Designing a minibinder against the 4Fe-4S-binding domain of NfuA

The target was the 4Fe-4S-binding domain of NfuA, an iron-sulfur cluster biogenesis protein, from Spirochaetota. The site was mostly helical, with a largely nonpolar surface bordered by charged and polar side chains. The binder was a 67-residue helical protein, and its second helix supplied most of the contacts. Every structure and outcome described here came from prediction, and none was measured.

Target sequence: MSEEINFDELSIVQKLRLIEDKLNQEVRPMLVLDGGDMEIVDLKEDEDGTLLLFIQYLGACNGCPSASTGTLMAIQQYLNVKISDRIEVIPVQ

Starting binder: QEEEEEEDEREEKKLAKIAKKLNKGEKEKIMRLFLFLLRVAKEEGNKRNVKKAERFLAIFKKKLKKN

Predicted starting complex, target first:
Amino acid sequence: MSEEINFDELSIVQKLRLIEDKLNQEVRPMLVLDGGDMEIVDLKEDEDGTLLLFIQYLGACNGCPSASTGTLMAIQQYLNVKISDRIEVIPVQ
Amino acid sequence: QEEEEEEDEREEKKLAKIAKKLNKGEKEKIMRLFLFLLRVAKEEGNKRNVKKAERFLAIFKKKLKKN
């Protein structure tokens, strides 16, 4: 009931918590099953209103930028579908 | 709307370039995520993202059948 809050009206901390909850519930379990994981490093809102979500991919193949990039592209689209089209995932080394 | 389509096409091309550098196991892991995403997008009624996920999946499905 009270969870019908407009995402765009949330504070940056509330936005991060919502994003983290969704990733922890639905995305990270899939990564862990495949021997990987991820960690949220930061969330920033730029001047255009784009939410820059900084994620570090954790996996056995740490030096495989193509694999981590592909995984992060899927995570971005998941967040765009479930939360907001304004979220852009930025990989962190 | 045209800007969104152009962005989707850029992302598709980027993923296609990445897919050429992936081994079979890496492709399978990423494909599982996009299959999950497709289901989520259908449940949300998000036609744009359903189409986007289907286009991304097509890139990997052809590569997996080569072997």
């Amino acid at each position: 009931m009270s969870e019908e809050i407009n995402f765009d009206e949330l504070s940056i901390v509330q936005k991060l918590r919502l994003i983290e909850d969704k990733l922890n519930q639905e995305v990270r379990p899939m990564l862990v099953l495949d021997g990987g994981d991820m960690e949220i490093v930061d969330l920033k809102e730029d001047e255009d209103g784009t939410l820059l979500l900084f994620i570090q991919y954790l996996g056995a193949c740490n030096g495989c930028p193509s694999a981590s990039t592909g995984t992060l592209m899927a995570i971005q689209q998941y967040l765009n579908v479930k939360i907001s089209d304004r979220i852009e995932v930025i990989p962190v080394q | 709307q045209e800007e969104e389509e152009e962005e989707d096409e850029r992302e598709e091309k980027k993923l296609a370039k990445i897919a050429k550098k992936l081994n079979k196991g890496e492709k399978e892991k990423i494909m599982r995520l996009f299959l999950f995403l497709l289901r989520v997008a259908k449940e949300e009624g998000n036609k744009r993202n359903v189409k986007k996920a289907e286009r991304f999946l097509a890139i990997f499905k052809k590569k997996l059948k080569k072997n």

Each round was compared with the working design, meaning the best binder up to that point.

1. The L37T, E44V form of the binder was predicted to grip the target less tightly. In helix 2, Leu37 had rested against target Gln77, Tyr78 and Val81, while Glu44 formed a salt bridge with target Lys82. The variant had no reliable pose, so its contacts could not be read. Losing either the nonpolar surface or the charge pair might have been responsible, and both changes were dropped.

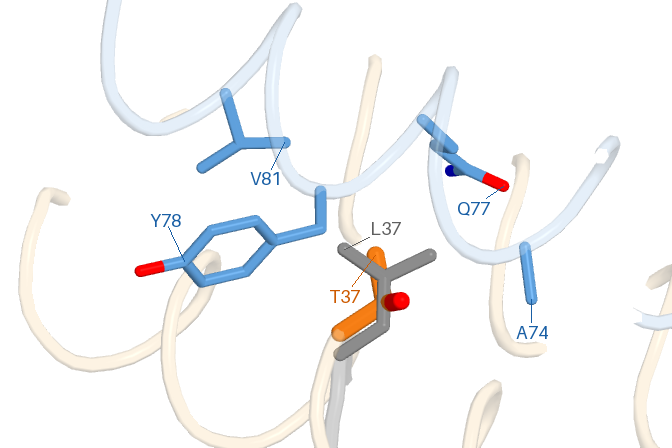
L37T near target Ala74, Gln77, Tyr78 and Val81, with the variant laid onto the earlier pose (old side chain gray, new one orange, target residues blue). Dashes in these pictures mark polar contacts in a single prediction; only those that persist from model to model count as bonds in the text.

2. The N49H change helped predicted binding greatly. In helix 3, Asn49 had touched target Val81 and made a backbone hydrogen bond to Gln77. His49 lay against target Asn80 and Val81 and hydrogen-bonded to Asp85, which also gained a salt bridge from binder Arg48. The larger, polar ring probably helped extend the interface to this acidic loop residue. N49H entered the working design.

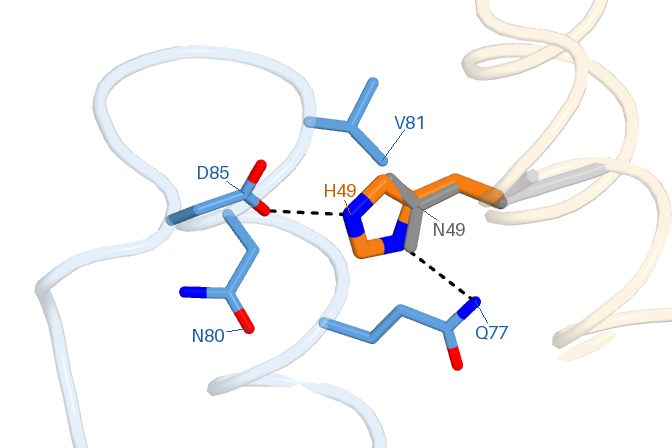
N49H with target Gln77, Asn80, Val81 and Asp85.

3. Under E11D and I30L together, computed affinity went up. Glu11 in helix 1 had hydrogen-bonded to target Gln76, whereas the shorter Asp11 only grazed Met73 and Gln76. In helix 2, Ile30 had covered target Ala67 and Gly70, and Leu30 covered Gly70 and Thr71. Leucine may have fitted better over the flat spot left by glycine, but neither change could be credited separately. Both were carried forward.

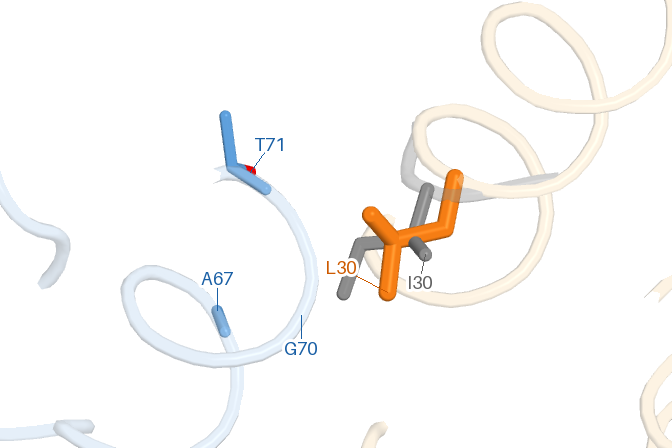
I30L with target Ala67, Gly70 and Thr71.

4. For L33R, the prediction was reduced binding. Leu33, midway along helix 2, had sat among target Met30, Thr71 and Ala74. Arg33 added a salt bridge to target Asp34 and a hydrogen bond to Thr71, but both it and binder Leu37 lost contact with Ala74. The new bonds apparently did not repay the cost of putting a charge in a nonpolar patch, and leucine stayed.

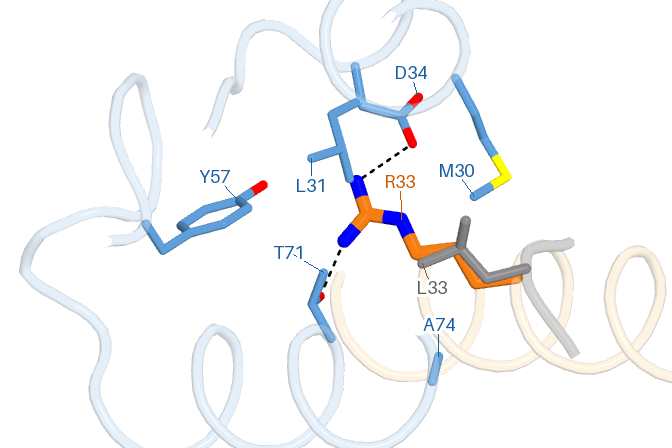
L33R with target Met30, Leu31, Asp34, Thr71 and Ala74.

5. Within the binder, the K29Q change left modelled affinity about the same. Like Lys29, the glutamine in helix 2 leaned on target Asp34 and hydrogen-bonded to its backbone. The positive charge therefore seemed dispensable, even beside an acid. The working design kept lysine.

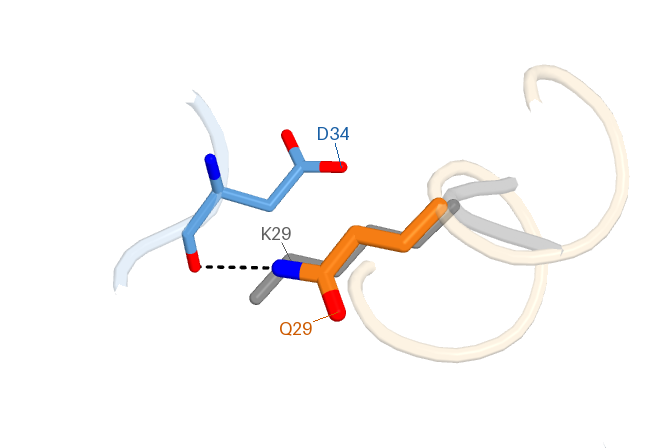
K29Q beside target Asp34.

6. The K29R, L37F form was predicted to hold the target less tightly. Arg29 still touched target Asp34 but lacked the hydrogen bond to its backbone. Phe37 kept target Gln77 and Tyr78 while trading Ala74 for Val81, and binder His49 lost its backbone hydrogen bond to Gln77. The ring may have been too bulky, although the arginine could also have contributed. Neither was kept.

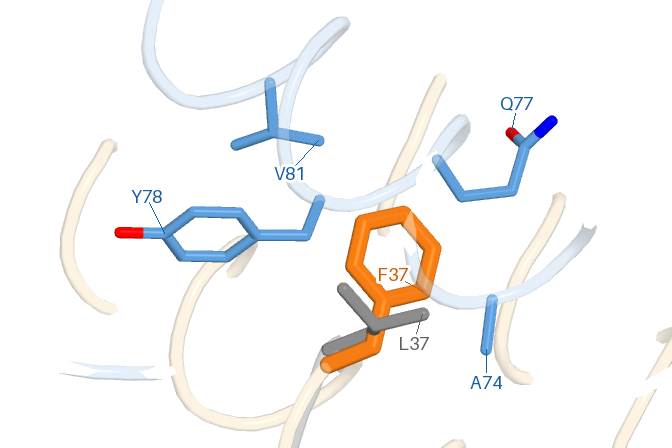
L37F with target Ala74, Gln77, Tyr78 and Val81.

7. The A41F change hurt predicted binding. Ala41 in helix 2 had touched only target Val81, and phenylalanine reached Gln77 and Tyr78 as well. However, binder Leu33, Phe36 and Leu37 lost their contacts with target Met30, Tyr78 and Gln77, respectively. The large side chain probably disturbed the seating of the helix, so its own gains came at its neighbors' expense. Alanine remained.

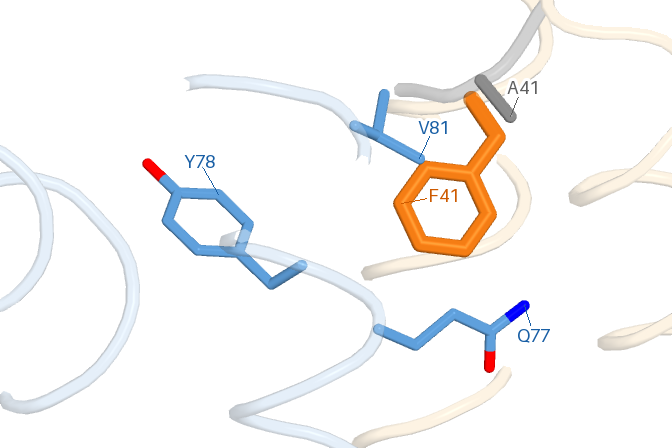
A41F with target Gln77, Tyr78 and Val81.

8. Under D11N, computed affinity fell sharply. Asp11 had brushed target Met73 and Gln76, and Asn11 brushed only Met73. So small a difference in contacts did not explain the result. Because the two side chains are similar in shape, the negative charge may have mattered in some less direct way. Aspartate was retained.

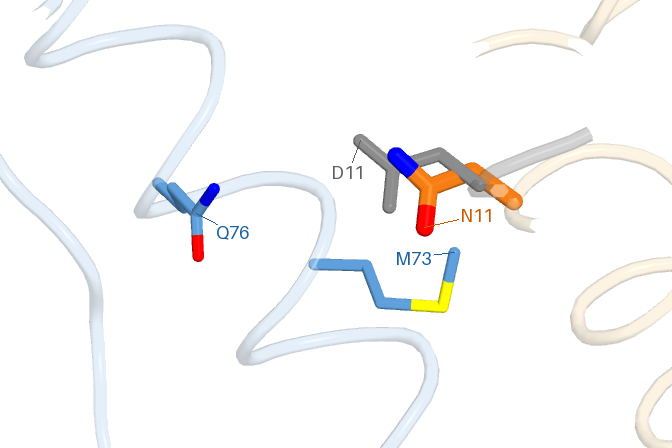
D11N near target Met73 and Gln76.

9. For A53S, the prediction was essentially unchanged binding. Ala53 in helix 3 had scarcely reached target Gln77, and serine formed a hydrogen bond with it. Such a bond often just replaces one to water, which could explain the lack of benefit. The change was not adopted.

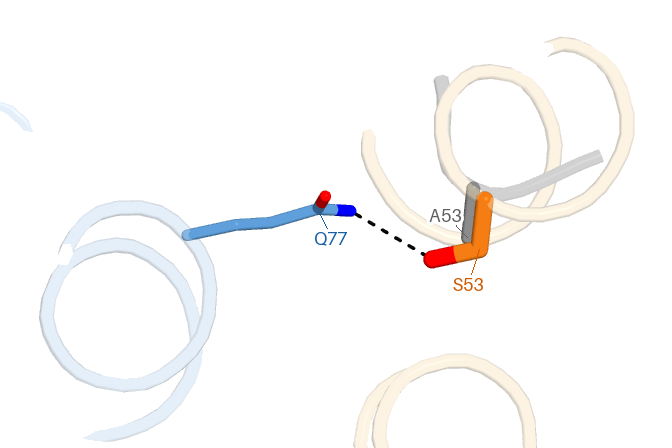
A53S beside target Gln77.

10. The F56L change decreased the binder's modelled affinity. Phe56 in helix 3 had lain against target Gln77, but leucine made no lasting contact. Binder Leu37 also lost target Ala74, and His49 lost its backbone hydrogen bond to Gln77, although Lys52 gained a hydrogen bond there. The ring's reach seemed necessary to support this part of the interface, and phenylalanine stayed.

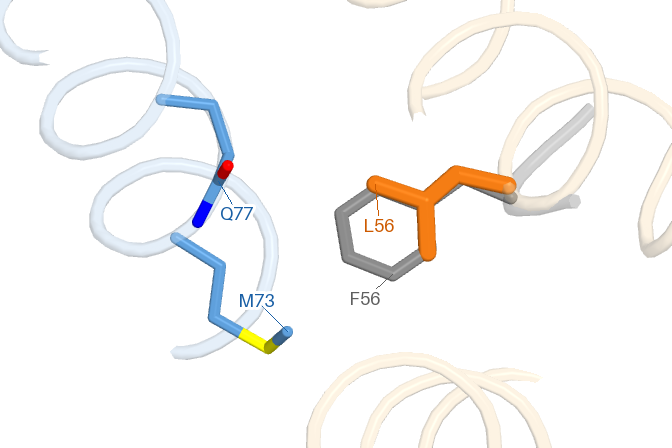
F56L near target Met73 and Gln77.

11. The L37V form was predicted to grip the target more tightly. Valine kept leucine's contacts with target Gln77 and Tyr78 but gave up Ala74. Meanwhile, binder Phe34 gained target Met73, and Val40 gained Tyr78. A compact nonpolar side chain may have let helix 2 settle more closely. That reading fitted the poorer results with polar threonine and bulky phenylalanine, though each had come with a second change. L37V joined the working design.

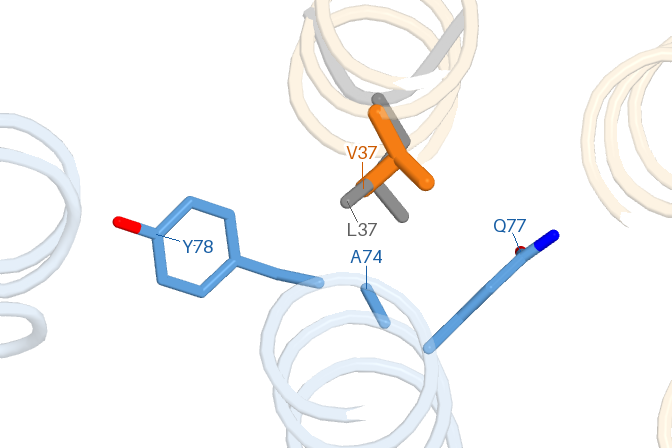
L37V with target Ala74, Gln77 and Tyr78.

12. The V40T change was neutral for predicted binding. Val40 in helix 2 had rested on target Tyr78, and threonine touched both Tyr78 and Val81. The two side chains share a branched shape, and this position evidently had room for a hydroxyl. Valine was left in place.

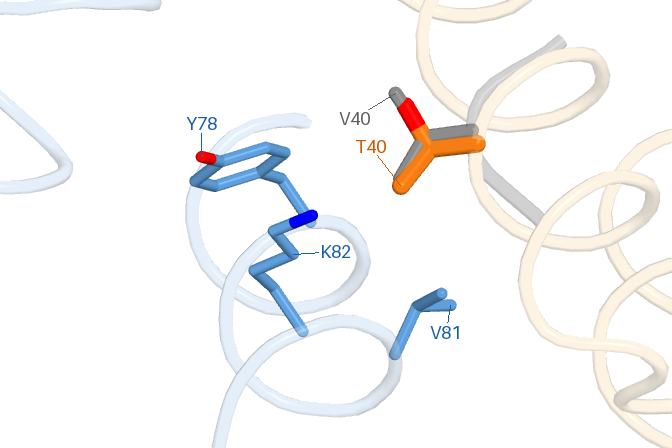
V40T with target Tyr78, Val81 and Lys82.

13. Under E4D and V40T together, computed affinity held steady. Glu4 in helix 1 had been close to the like charge of target Asp85, whereas Asp4 had no persistent contact. Thr40 again touched target Tyr78 and Val81. Since V40T alone had been neutral, the possible repulsion seemed unimportant. Neither change was carried forward.

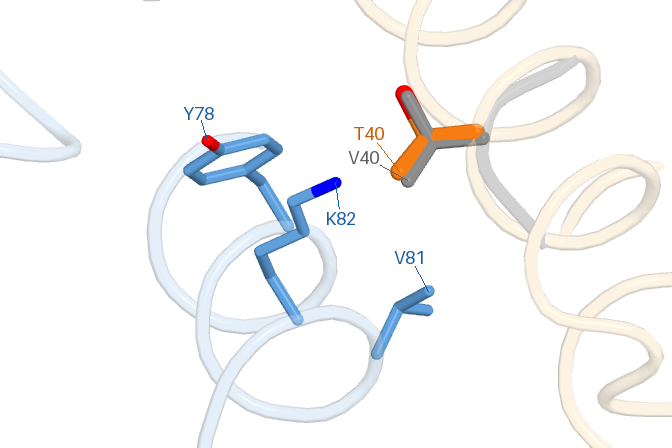
V40T, made alongside E4D, with target Tyr78, Val81 and Lys82.

14. For A53S, now on the design containing Val37, the prediction was little effect on binding. Serine again turned alanine's glancing contact with target Gln77 into a hydrogen bond. As in round 9, the bond appeared to offer no net gain, and alanine stayed.

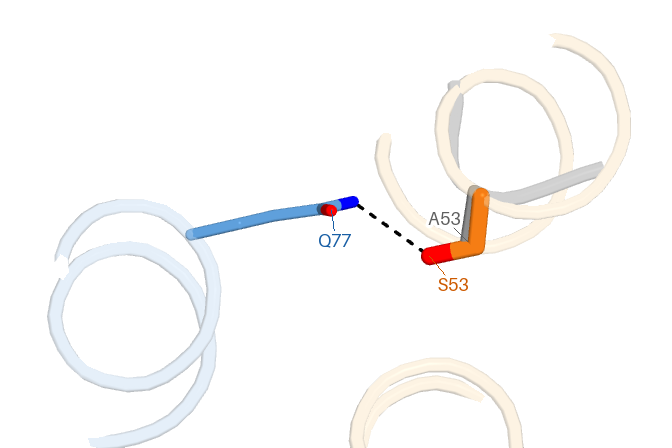
A53S beside target Gln77, in the binder containing Val37.

15. The F34G change greatly decreased modelled affinity. Phe34 in helix 2 had covered target Met73 and Ala74, and glycine held no contact. Binder Phe56 shifted from target Gln77 to Ala74, and His49 lost a hydrogen bond to Gln77. Removing the ring probably left a gap in the nonpolar center, and glycine may also have loosened the helix. Phenylalanine was retained.

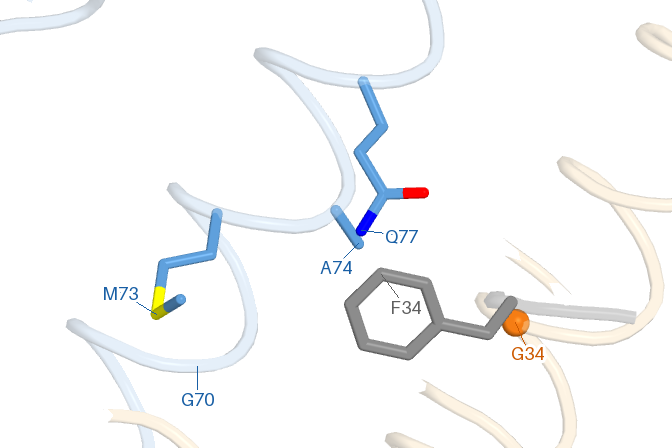
F34G with target Gly70, Met73, Ala74 and Gln77.

16. The R39K form was predicted to grip the target about as tightly. Neither side chain at this helix 2 position made sustained contact with the target. Exchanging one positive residue for another outside the interface presumably altered little, and arginine remained.

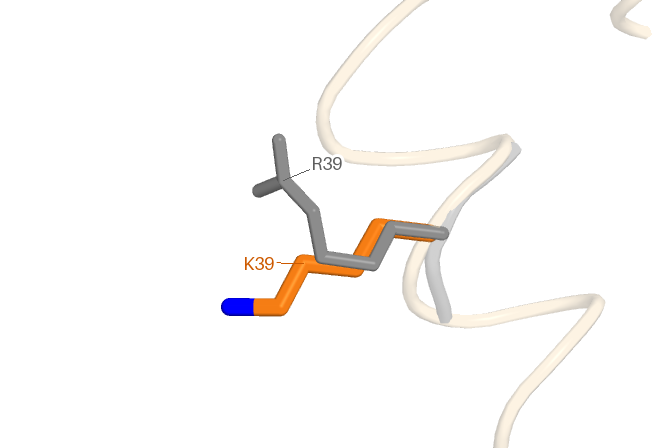
R39K, with no target residue close enough to be drawn.

17. The K29Q change, repeated on the design containing Val37, was neutral for predicted binding. Lysine and glutamine both lay against target Asp34, this time without the hydrogen bond to its backbone. Either long polar side chain seemed adequate, and lysine was kept.

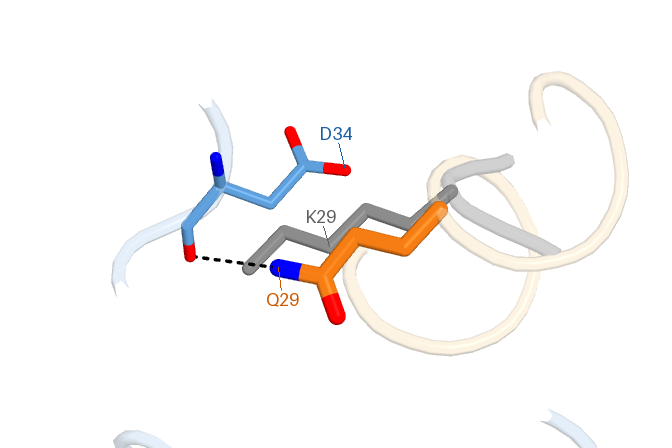
K29Q beside target Asp34, in the binder containing Val37.

18. Under A53E, computed affinity went down. Glutamate pressed against target Gln77, which alanine had only skimmed, and binder His49 lost its hydrogen bonds to that residue. Given that serine had been tolerated, the longer, charged side chain probably disrupted the arrangement around Gln77. The change was dropped.

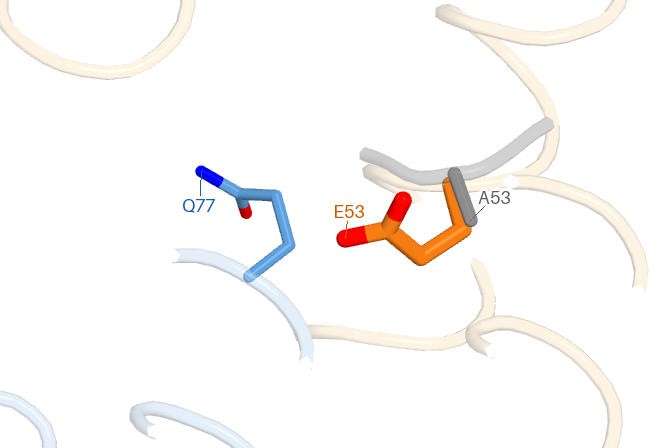
A53E beside target Gln77.

The best design overall was the one from round 11, carrying E11D, I30L, L37V and N49H. It was predicted to bind far better than the starting binder, with a confidently modelled interface.

Final binder: QEEEEEEDERDEKKLAKIAKKLNKGEKEKLMRLFLFVLRVAKEEGNKRHVKKAERFLAIFKKKLKKN

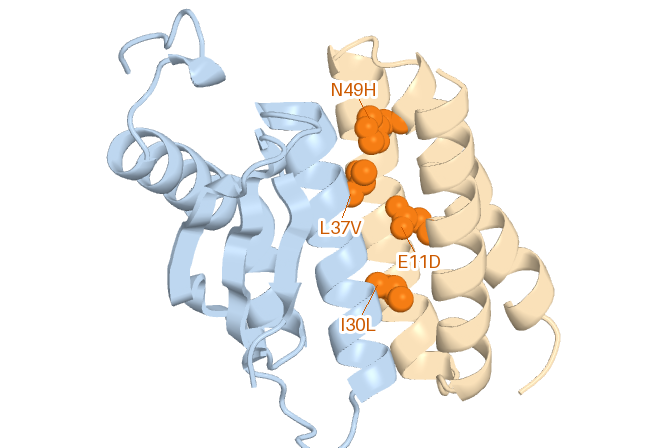
The final complex, with the target in pale blue, the binder in pale orange and the side chains that differ from the start as orange spheres.

The predictions favored a nonpolar face on binder helix 2, with side chains sized to their positions. This meant Leu33 against target Met30, Thr71 and Ala74, aromatic Phe34 over Met73 and Ala74, compact Val37 against Gln77 and Tyr78, and small Ala41 against Val81. In helix 3, they favored His49 bonding to target Gln77 and Asp85, with Phe56 also supporting Gln77. Binder Arg32, Glu44 and Arg48 formed salt bridges with target Asp34, Lys82 and Asp85, though none was tested alone. Aspartate was strongly preferred to asparagine at binder position 11 for unclear reasons, and Leu30 was favored only as part of a pair.

Binder positions 29, 39 and 40 tolerated conservative changes. The predictions argued against putting a charge at binder position 33, adding bulk at 41, placing glutamate at 53, or removing the rings at 34 and 56. New contacts were of little use when they displaced those of neighboring residues.